Fitting a nanobody to a helical patch on a DUF2622 protein

A phenylalanine stood at the heart of this site, with greasy neighbours on one side and an arginine and an aspartate on the other. It belonged to a DUF2622 domain-containing protein from Burkholderiaceae, and the binder was a nanobody. All structures and effects described here came from computation, with variants judged by interface scores and never by experiment.

Target sequence: MESFLVRVELHGAADDDYEALHVQMAVFGFWRTITDTKGVTYELPPATYWGQSQYGTSRVVDFAHAACSIVGRRASIVASLTADTWFNGLKRV

Starting nanobody: QVQLVESGGGLVQPGGSLRLSCAASGFTFRFFVINWYRQVPGQGLEWVTSIFEGNMKFYADSVKGRFTVSRDNPKSTVSLQMNSLKPEDTGVYYCMAIHEDDRGELHWGQGTQVTVSS

The predicted pose of the binder on its target:
């Protein structure tokens, strides 16, 4: 199990499209939140997702691409395998 | 033109099993992803499972461990084995495909009824 950070920009999208995207990304195991080592959960920046997968980065991009196709939008997608992740300024949920 | 046909639905008692099939026609069987959704009475569509090229599989928490999705390329079908069925699994099951050659187009089947009732 490896951890990934994924950023998605839907092209020509409205707010409702991003809500649908969040639902579909969660279906593939990618969440709008991140949890620290003390168990506290925070909201990620817009259209940024965190998740774990047994598959590599190219496959994670495939999952996000499928999510975007289901929403009905073209998209720009970046996924990174992460070894260490730090953050600041995130809203606690 | 792509056509998807679901089959294998029916009436079954709680704890029983059913095997659904999704058969594709109209082009070569090369899907980027094939999904199963279900329409529960009074609710919207609920995602159940996905199978991607390369046999990568994802399951909704509510069906994990009970349902198994699989691919039969010689028969151009995707199957959903449903074990340990519960009344809450009742609904119309649809397959939906995104084809490898046109990932912007969604192809839906017509659905097959699954009823789990004592």
């Amino acid at each position: 199990m490896e951890s990934f950070l994924v950023r998605v920009e839907l092209h020509g999208a409205a707010d409702d499209d991003y809500e649908a995207l969040h639902v579909q990304m969660a279906v593939f195991g990618f969440w709008r939140t991140i949890t620290d080592t003390k168990g506290v959960t925070y909201e990620l920046p817009p259209a940024t997702y965190w998740g774990q997968s047994q598959y590599g980065t190219s496959r994670v991009v495939d999952f996000a691409h499928a999510a975007c196709s289901i929403v009905g939008r073209r998209a720009s997608i970046v996924a990174s395998l992460t070894a260490d992740t730090w953050f600041n300024g995130l809203k606690r949920v | 033109q792509v056509q998807l046909v679901e089959s294998g639905g029916g009436l079954v008692q709680p704890g029983g099993s059913l095997r659904l099939s999704c058969a594709a026609s109209g082009f070569t069987f090369r899907f980027f992803v094939i999904n199963w959704y279900r329409q529960v009475p009074g609710q919207g569509l609920e995602w159940v499972t996905s199978i991607f090229e390369g046999n990568m599989k994802f399951y909704a928490d509510s069906v994990k461990g009970r349902f198994t999705v699989s691919r039969d390329n010689p028969k151009s079908t995707v199957s959903l084995q449903m074990n340990s069925l519960k009344p809450e699994d009742t609904g119309v099951y649809y397959c939906m495909a995104i084809h490898e050659d046109d990932r912007g187009e969604l192809h839906w089947g017509q659905g097959t009824q699954v009823t789990v009732s004592s």

Residues are numbered sequentially along each chain, without an antibody numbering scheme. That central phenylalanine was the target's Phe63, initially covered by Phe52, Met56 and Phe58 from the nanobody's CDR2 loop. Every mutation was made in the nanobody, and each variant was built on and compared with the current lead, at first the starting design.

The first variant changed phenylalanine 32 to arginine in CDR1, and serine 50 to glycine and phenylalanine 58 to tyrosine in CDR2. Phe32 had rested on the target's Asp62 and Ala66, Ser50 had grazed its Phe28, and Phe58 had lain against its Phe28 and Phe63. The result was a poorer predicted binder. It could not be placed reliably, though adding polar groups to greasy contacts was a plausible cost.

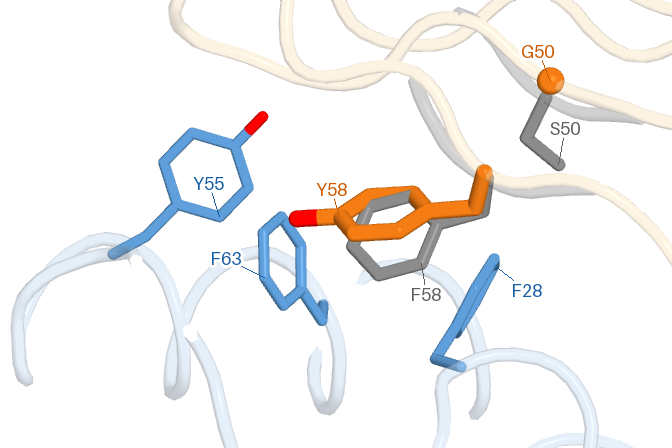
Phenylalanine 58 to tyrosine and serine 50 to glycine near the target's Phe28 and Phe63, with old side chains gray, new ones orange and target residues blue. Here and below, any dashes link polar atoms that lie close in one sampled model; only those that persist from model to model count as bonds in the text.

Next came phenylalanine 52 to tryptophan and methionine 56 to phenylalanine. Phe52 had touched the target's Phe28, Phe63 and Ala66, and Met56 its Tyr55, Arg59 and Phe63. The modelled interface deteriorated, leaving no trustworthy pose. Two bulkier side chains may have crowded the target's Phe63.

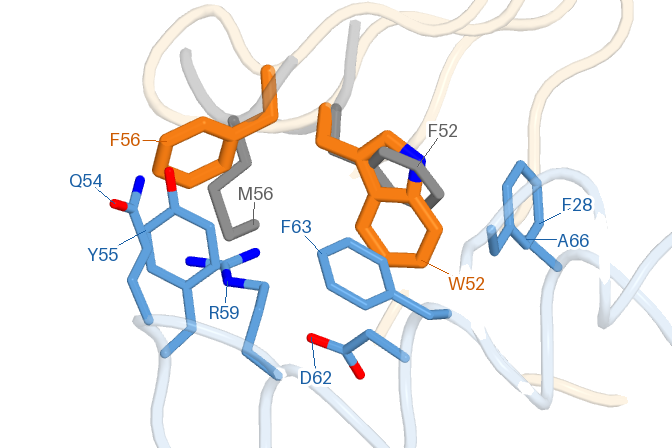
Phenylalanine 52 to tryptophan and methionine 56 to phenylalanine around the target's Tyr55 and Phe63.

Phenylalanine 52 to threonine and phenylalanine 58 to tyrosine altered the same aromatic cluster, together with arginine 103 to proline in CDR3. Arg103 had formed a salt bridge with the target's Asp62, leaned on its His65 and made a backbone hydrogen bond to its Ser69. This variant was inferior by the score. Its position was uncertain, and either the missing ring or the missing salt bridge could have contributed.

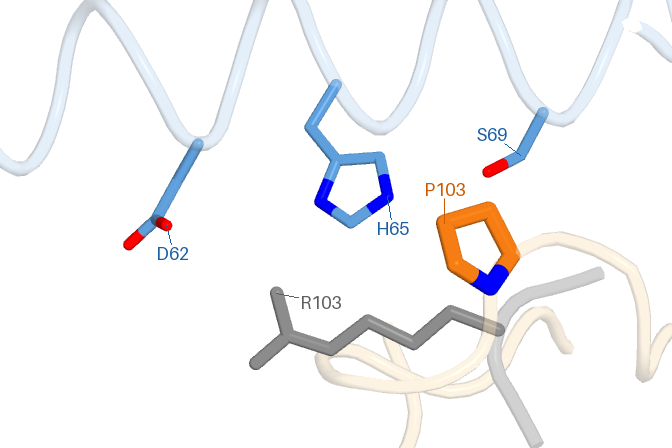
Arginine 103 to proline beside the target's Asp62, His65 and Ser69.

Another variant combined asparagine 35 to tyrosine, phenylalanine 52 to glycine and isoleucine 98 to valine. Unlike the well-embedded Phe52, Asn35 had only brushed the target's Ile70, and Ile98 its Ala66, Ser69 and Ile70. Predicted binding was poorer, with no dependable pose. Glycine probably left a hollow where the ring had been, although the large tyrosine was also a suspect.

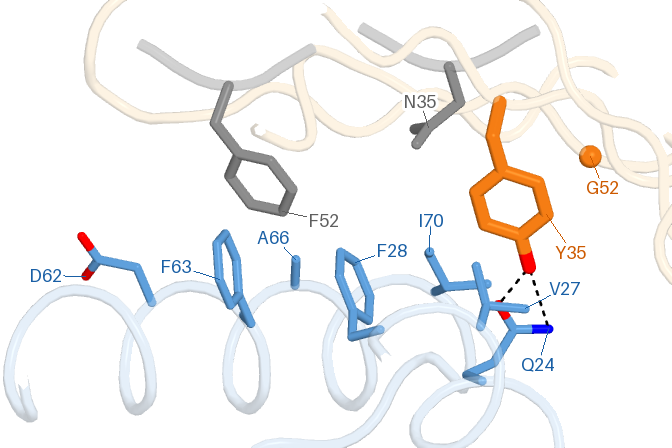
Asparagine 35 to tyrosine and phenylalanine 52 to glycine near the target's Phe28, Phe63 and Ile70.

Isoleucine 98 to valine was then tried with valine 33 to leucine and glycine 54 to aspartate. Val33 had just reached the target's Ala66, and Gly54 had no lasting contact. The modelled interface improved, and this became the current lead. Leu33 settled on the target's Ala66, Asp54 formed a salt bridge with its Arg59, and Val98 skimmed its His65 and Ser69. The pose also shifted. In the nanobody's framework, Tyr37 gained a hydrogen bond to the backbone of the target's Ile70, and Trp47 reached the target's Gln24 and Ile70, while Met56 left the target's Arg59. Longer hydrophobic reach and a complementary charge were likely benefits, but their shares could not be separated.

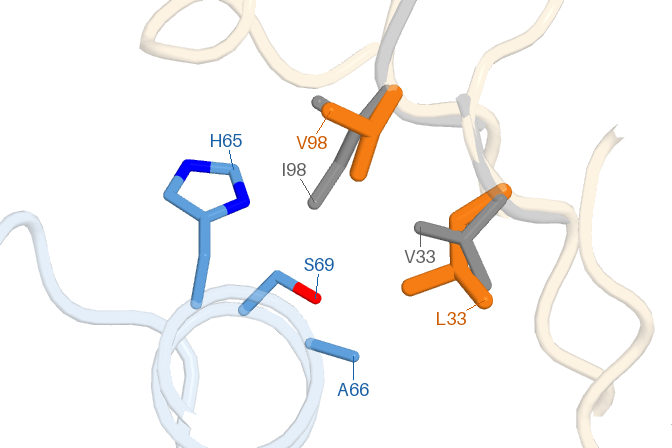
Isoleucine 98 to valine and valine 33 to leucine by the target's His65, Ala66 and Ser69.

In CDR3, arginine 103 to tyrosine was paired with glycine 104 to glutamate. In the new lead, Arg103 held the target's Asp62 by a salt bridge and its His65 by packing and a backbone hydrogen bond, while Gly104 made a backbone hydrogen bond to the target's Arg74. This was a far poorer predicted binder, without a reliable pose. The salt bridge was forfeited, and replacing glycine may have strained the loop.

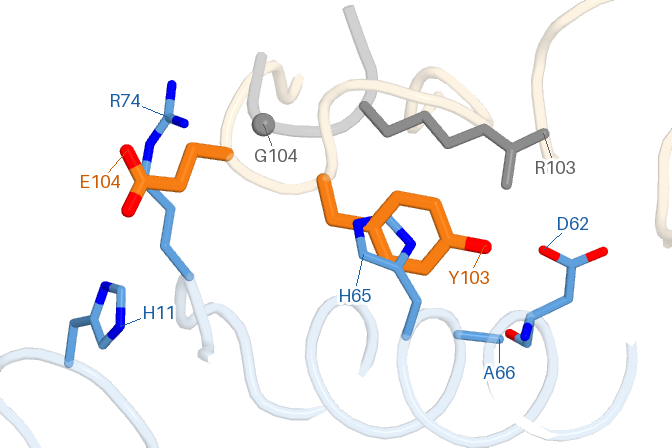
Arginine 103 to tyrosine and glycine 104 to glutamate near the target's Asp62, His65 and Arg74.

Phenylalanine 52 to tryptophan and methionine 56 to phenylalanine returned, now with arginine 103 to glycine. Besides Arg103's contacts, this put at stake those of Phe52 with the target's Phe63 and Ala66, and of Met56 with its Tyr55 and Phe63. The variant was inferior by the score. Both new rings reached the target's Phe63, but Trp52 traded the target's Ala66 for its Asp62, and Gly103 merely grazed its Arg74. The salt bridge from the nanobody's Glu53 to the target's Arg59 vanished along with Arg103's, and larger rings apparently did not compensate.

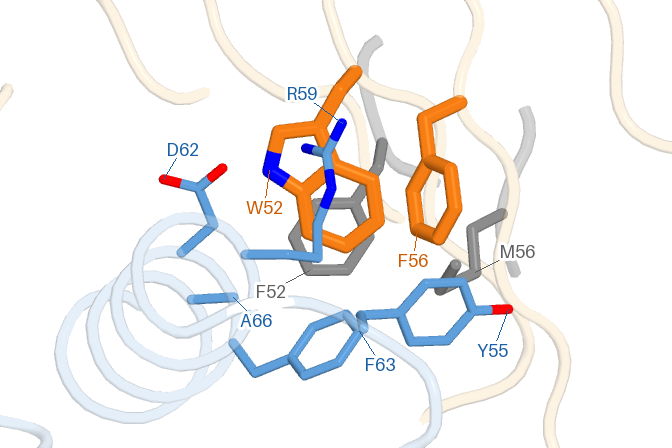
Phenylalanine 52 to tryptophan and methionine 56 to phenylalanine against the target's Tyr55, Arg59 and Phe63.

Arginine 103 to glycine was also combined with aspartate 101 to serine, at a position with no steady target contact. The modelled interface deteriorated sharply, and no convincing pose emerged. Presumably nothing replaced the arginine's hold on the target's Asp62 and His65.

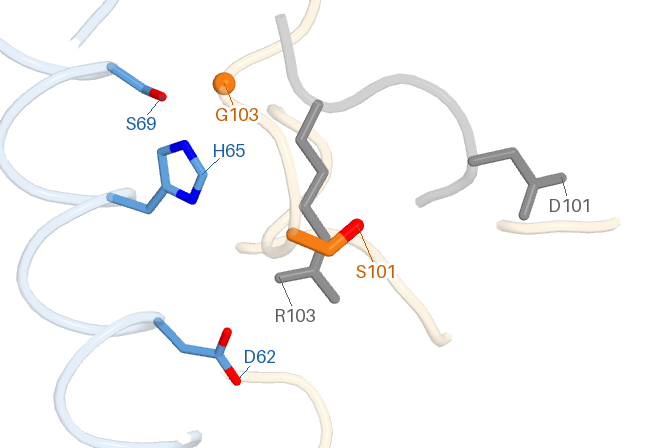
Arginine 103 to glycine and aspartate 101 to serine near the target's Asp62 and His65.

A further variant kept Arg103 and joined phenylalanine 52 to tryptophan and methionine 56 to phenylalanine with glutamate 105 to threonine. Glu105 had lightly touched the target's Arg74. By the score it was far inferior, and it could not be placed with confidence. The enlarged pair had now lost in three settings, suggesting a poor fit around the target's Phe63.

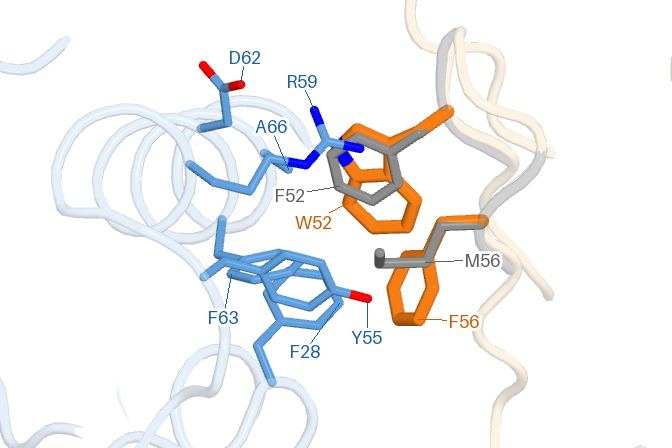
Phenylalanine 52 to tryptophan and methionine 56 to phenylalanine near the target's Phe28, Phe63 and Ala66.

Phenylalanine 58 to glutamine and glycine 104 to tyrosine followed. Phe58 had covered the target's Phe28 and Phe63, and Gly104 had bonded through the backbone to its Arg74. Predicted binding was much poorer, with no settled pose. A polar amide was probably a weak substitute for a ring between two phenylalanines, and the loop may also have missed its glycine.

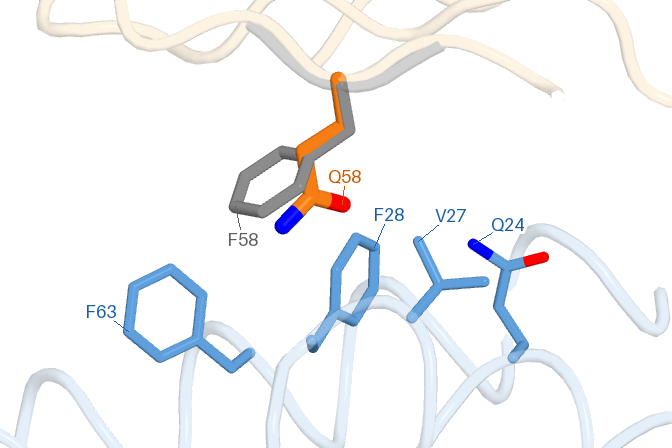
Phenylalanine 58 to glutamine facing the target's Val27, Phe28 and Phe63.

Glutamate 53 to proline came with valine 98 to alanine and arginine 103 to glycine. Glu53 had paired with the target's Arg59 while sitting near the like charge of its Asp62; Val98 had skimmed, and Arg103 had gripped, the target's His65. The modelled interface deteriorated greatly and had no credible pose. Giving up two salt bridges without replacement was a likely cause.

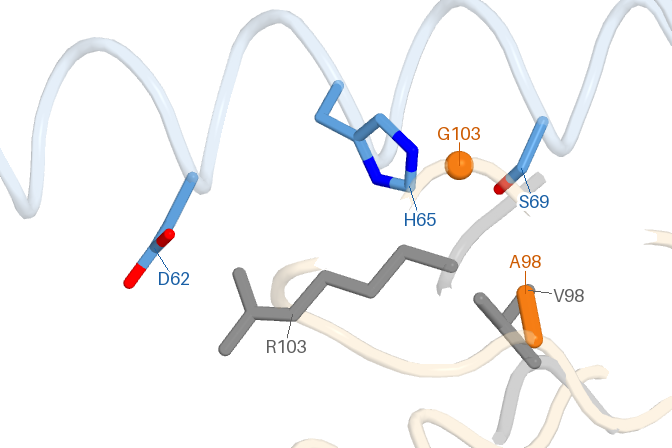
Arginine 103 to glycine and valine 98 to alanine near the target's Asp62, His65 and Ser69.

Arginine 103 to glycine then accompanied histidine 99 to asparagine and glutamate 100 to leucine. Neither His99 nor Glu100 had held a steady contact. This variant was a better predicted binder and became the current lead. Leu100 lay across the target's Asp62, His65 and Ala66 and made a backbone hydrogen bond to that histidine, which Asn99 also brushed. Leucine seemed to take over the arginine's place on the helix, which could explain why Gly103 was tolerated here. The gain came despite the nanobody's Gly104 losing its hydrogen bond and its Asp101 approaching the target's similarly charged Asp62.

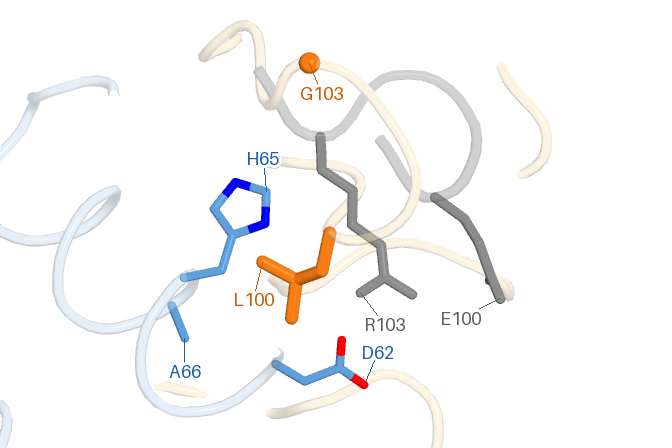
Glutamate 100 to leucine and arginine 103 to glycine by the target's Asp62, His65 and Ala66.

In CDR1, arginine 30 to serine was paired with asparagine 35 to threonine. Arg30 had no persistent contact, and Asn35 had only brushed the target's Ile70. Superior by the score, this variant became the current lead. The new residues touched no more than the old ones, although the nanobody's Met96 now rested on the target's Ser69. The contacts did little to explain the gain.

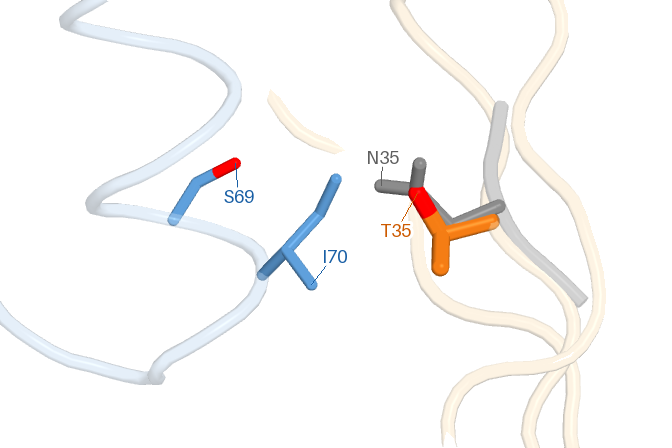
Asparagine 35 to threonine near the target's Ser69 and Ile70.

Phenylalanine 52 to glutamate, aspartate 54 to glutamate and glycine 103 to valine came next. Phe52 had lain on the target's Phe28, Phe63 and Ala66, Asp54 had paired with its Arg59, and Gly103 now made a backbone hydrogen bond to its Arg74. The outcome was a far poorer predicted binder with no reliable placement. Pushing a charge into the hydrophobic centre was the most obvious suspect.

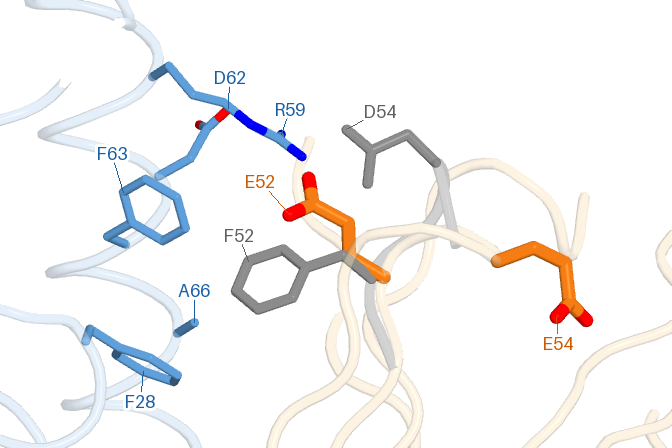
Phenylalanine 52 to glutamate and aspartate 54 to glutamate near the target's Phe28, Arg59 and Phe63.

Methionine 56 to isoleucine and phenylalanine 58 to leucine were combined with leucine 100 to serine. Met56 had touched the target's Tyr55 and Phe63, Phe58 its Val27, Phe28 and Phe63, and Leu100 its Asp62, His65 and Ala66. The modelled interface deteriorated severely, leaving the pose unresolved. Shorter side chains probably thinned the packing in two places at once.

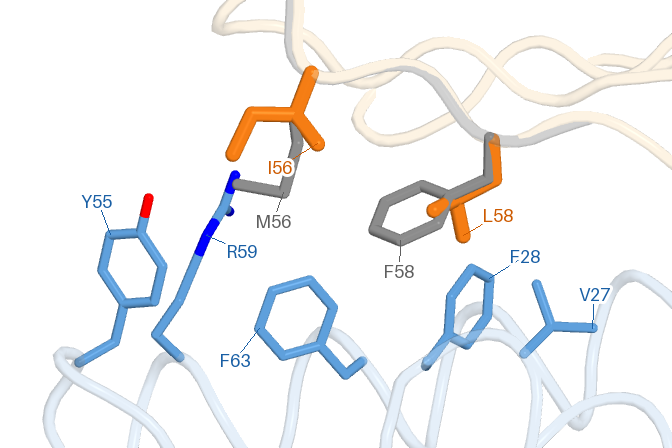
Phenylalanine 58 to leucine and methionine 56 to isoleucine near the target's Phe28, Tyr55 and Phe63.

Phenylalanine 58 to isoleucine and leucine 100 to threonine revisited those contacts, alongside glycine 104 to tryptophan. Gly104 had only grazed the target's His65 and Arg74. The variant was far inferior by the score. Trp104 spread over the target's His65, Cys68, Arg74, Ala75 and Ile77, but Ile58 kept only the target's Phe28 and Thr100 only its His65. The nanobody's Tyr37 also lost its hydrogen bond. New contacts at the rim apparently could not repay losses at the centre.

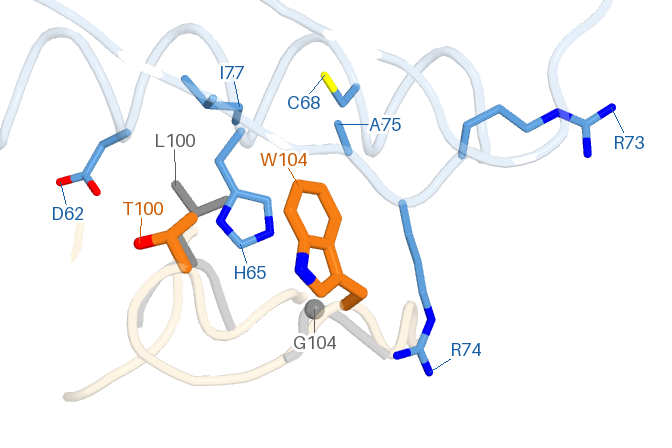
Glycine 104 to tryptophan and leucine 100 to threonine near the target's His65, Cys68 and Arg74.

Leucine 33 to lysine was tried with aspartate 102 to glutamate and glycine 103 to alanine. Leu33 had sat on the target's Ala66, Asp102 had brushed its His65, and Gly103 had bonded to its Arg74. Predicted binding was much poorer, and no dependable pose was found. Lysine likely suited the nonpolar alanine badly, and the loop may have needed glycine's flexibility.

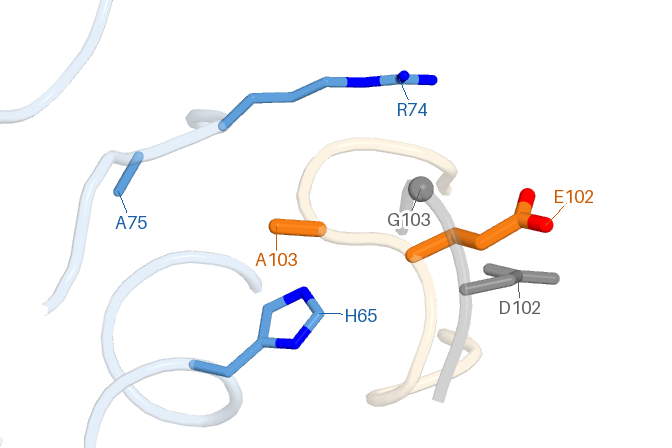
Glycine 103 to alanine and aspartate 102 to glutamate near the target's His65 and Arg74.

The best design was therefore the lead carrying Ser30, Leu33, Thr35, Asp54, Val98, Asn99, Leu100 and Gly103. It was a far better predicted binder than the start, although its modelled interface was only moderately confident.

Final nanobody: QVQLVESGGGLVQPGGSLRLSCAASGFTFSFFLITWYRQVPGQGLEWVTSIFEDNMKFYADSVKGRFTVSRDNPKSTVSLQMNSLKPEDTGVYYCMAVNLDDGGELHWGQGTQVTVSS

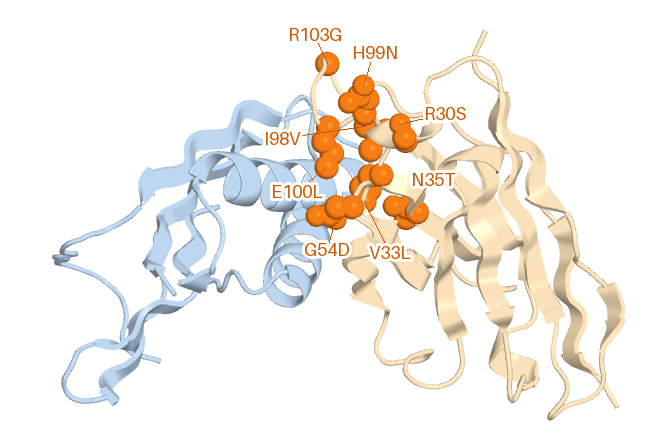
The final complex, with the target pale blue, the nanobody pale orange and side chains that differ from the start as orange spheres.

The predictions favored a close hydrophobic fit over the target's Phe28 and Phe63, supplied by the nanobody's Phe52, Met56 and Phe58. They also favored leucines at nanobody positions 33 and 100 against the helix bearing the target's His65 and Ala66, and acids at 53 and 54 facing the target's Arg59. Framework residues Tyr37 and Trp47 held the target's Ile70, while Gly103 made a backbone hydrogen bond to its Arg74.

Mutations always came in groups, so these preferences remained inferences. The predictions argued against enlarging, shrinking or adding polarity to the CDR2 trio, against a charge at nanobody position 33, against small polar residues in place of Leu100, and against side chains at 104. Removing Arg103 was favored only when Leu100 was there to cover the same stretch of helix.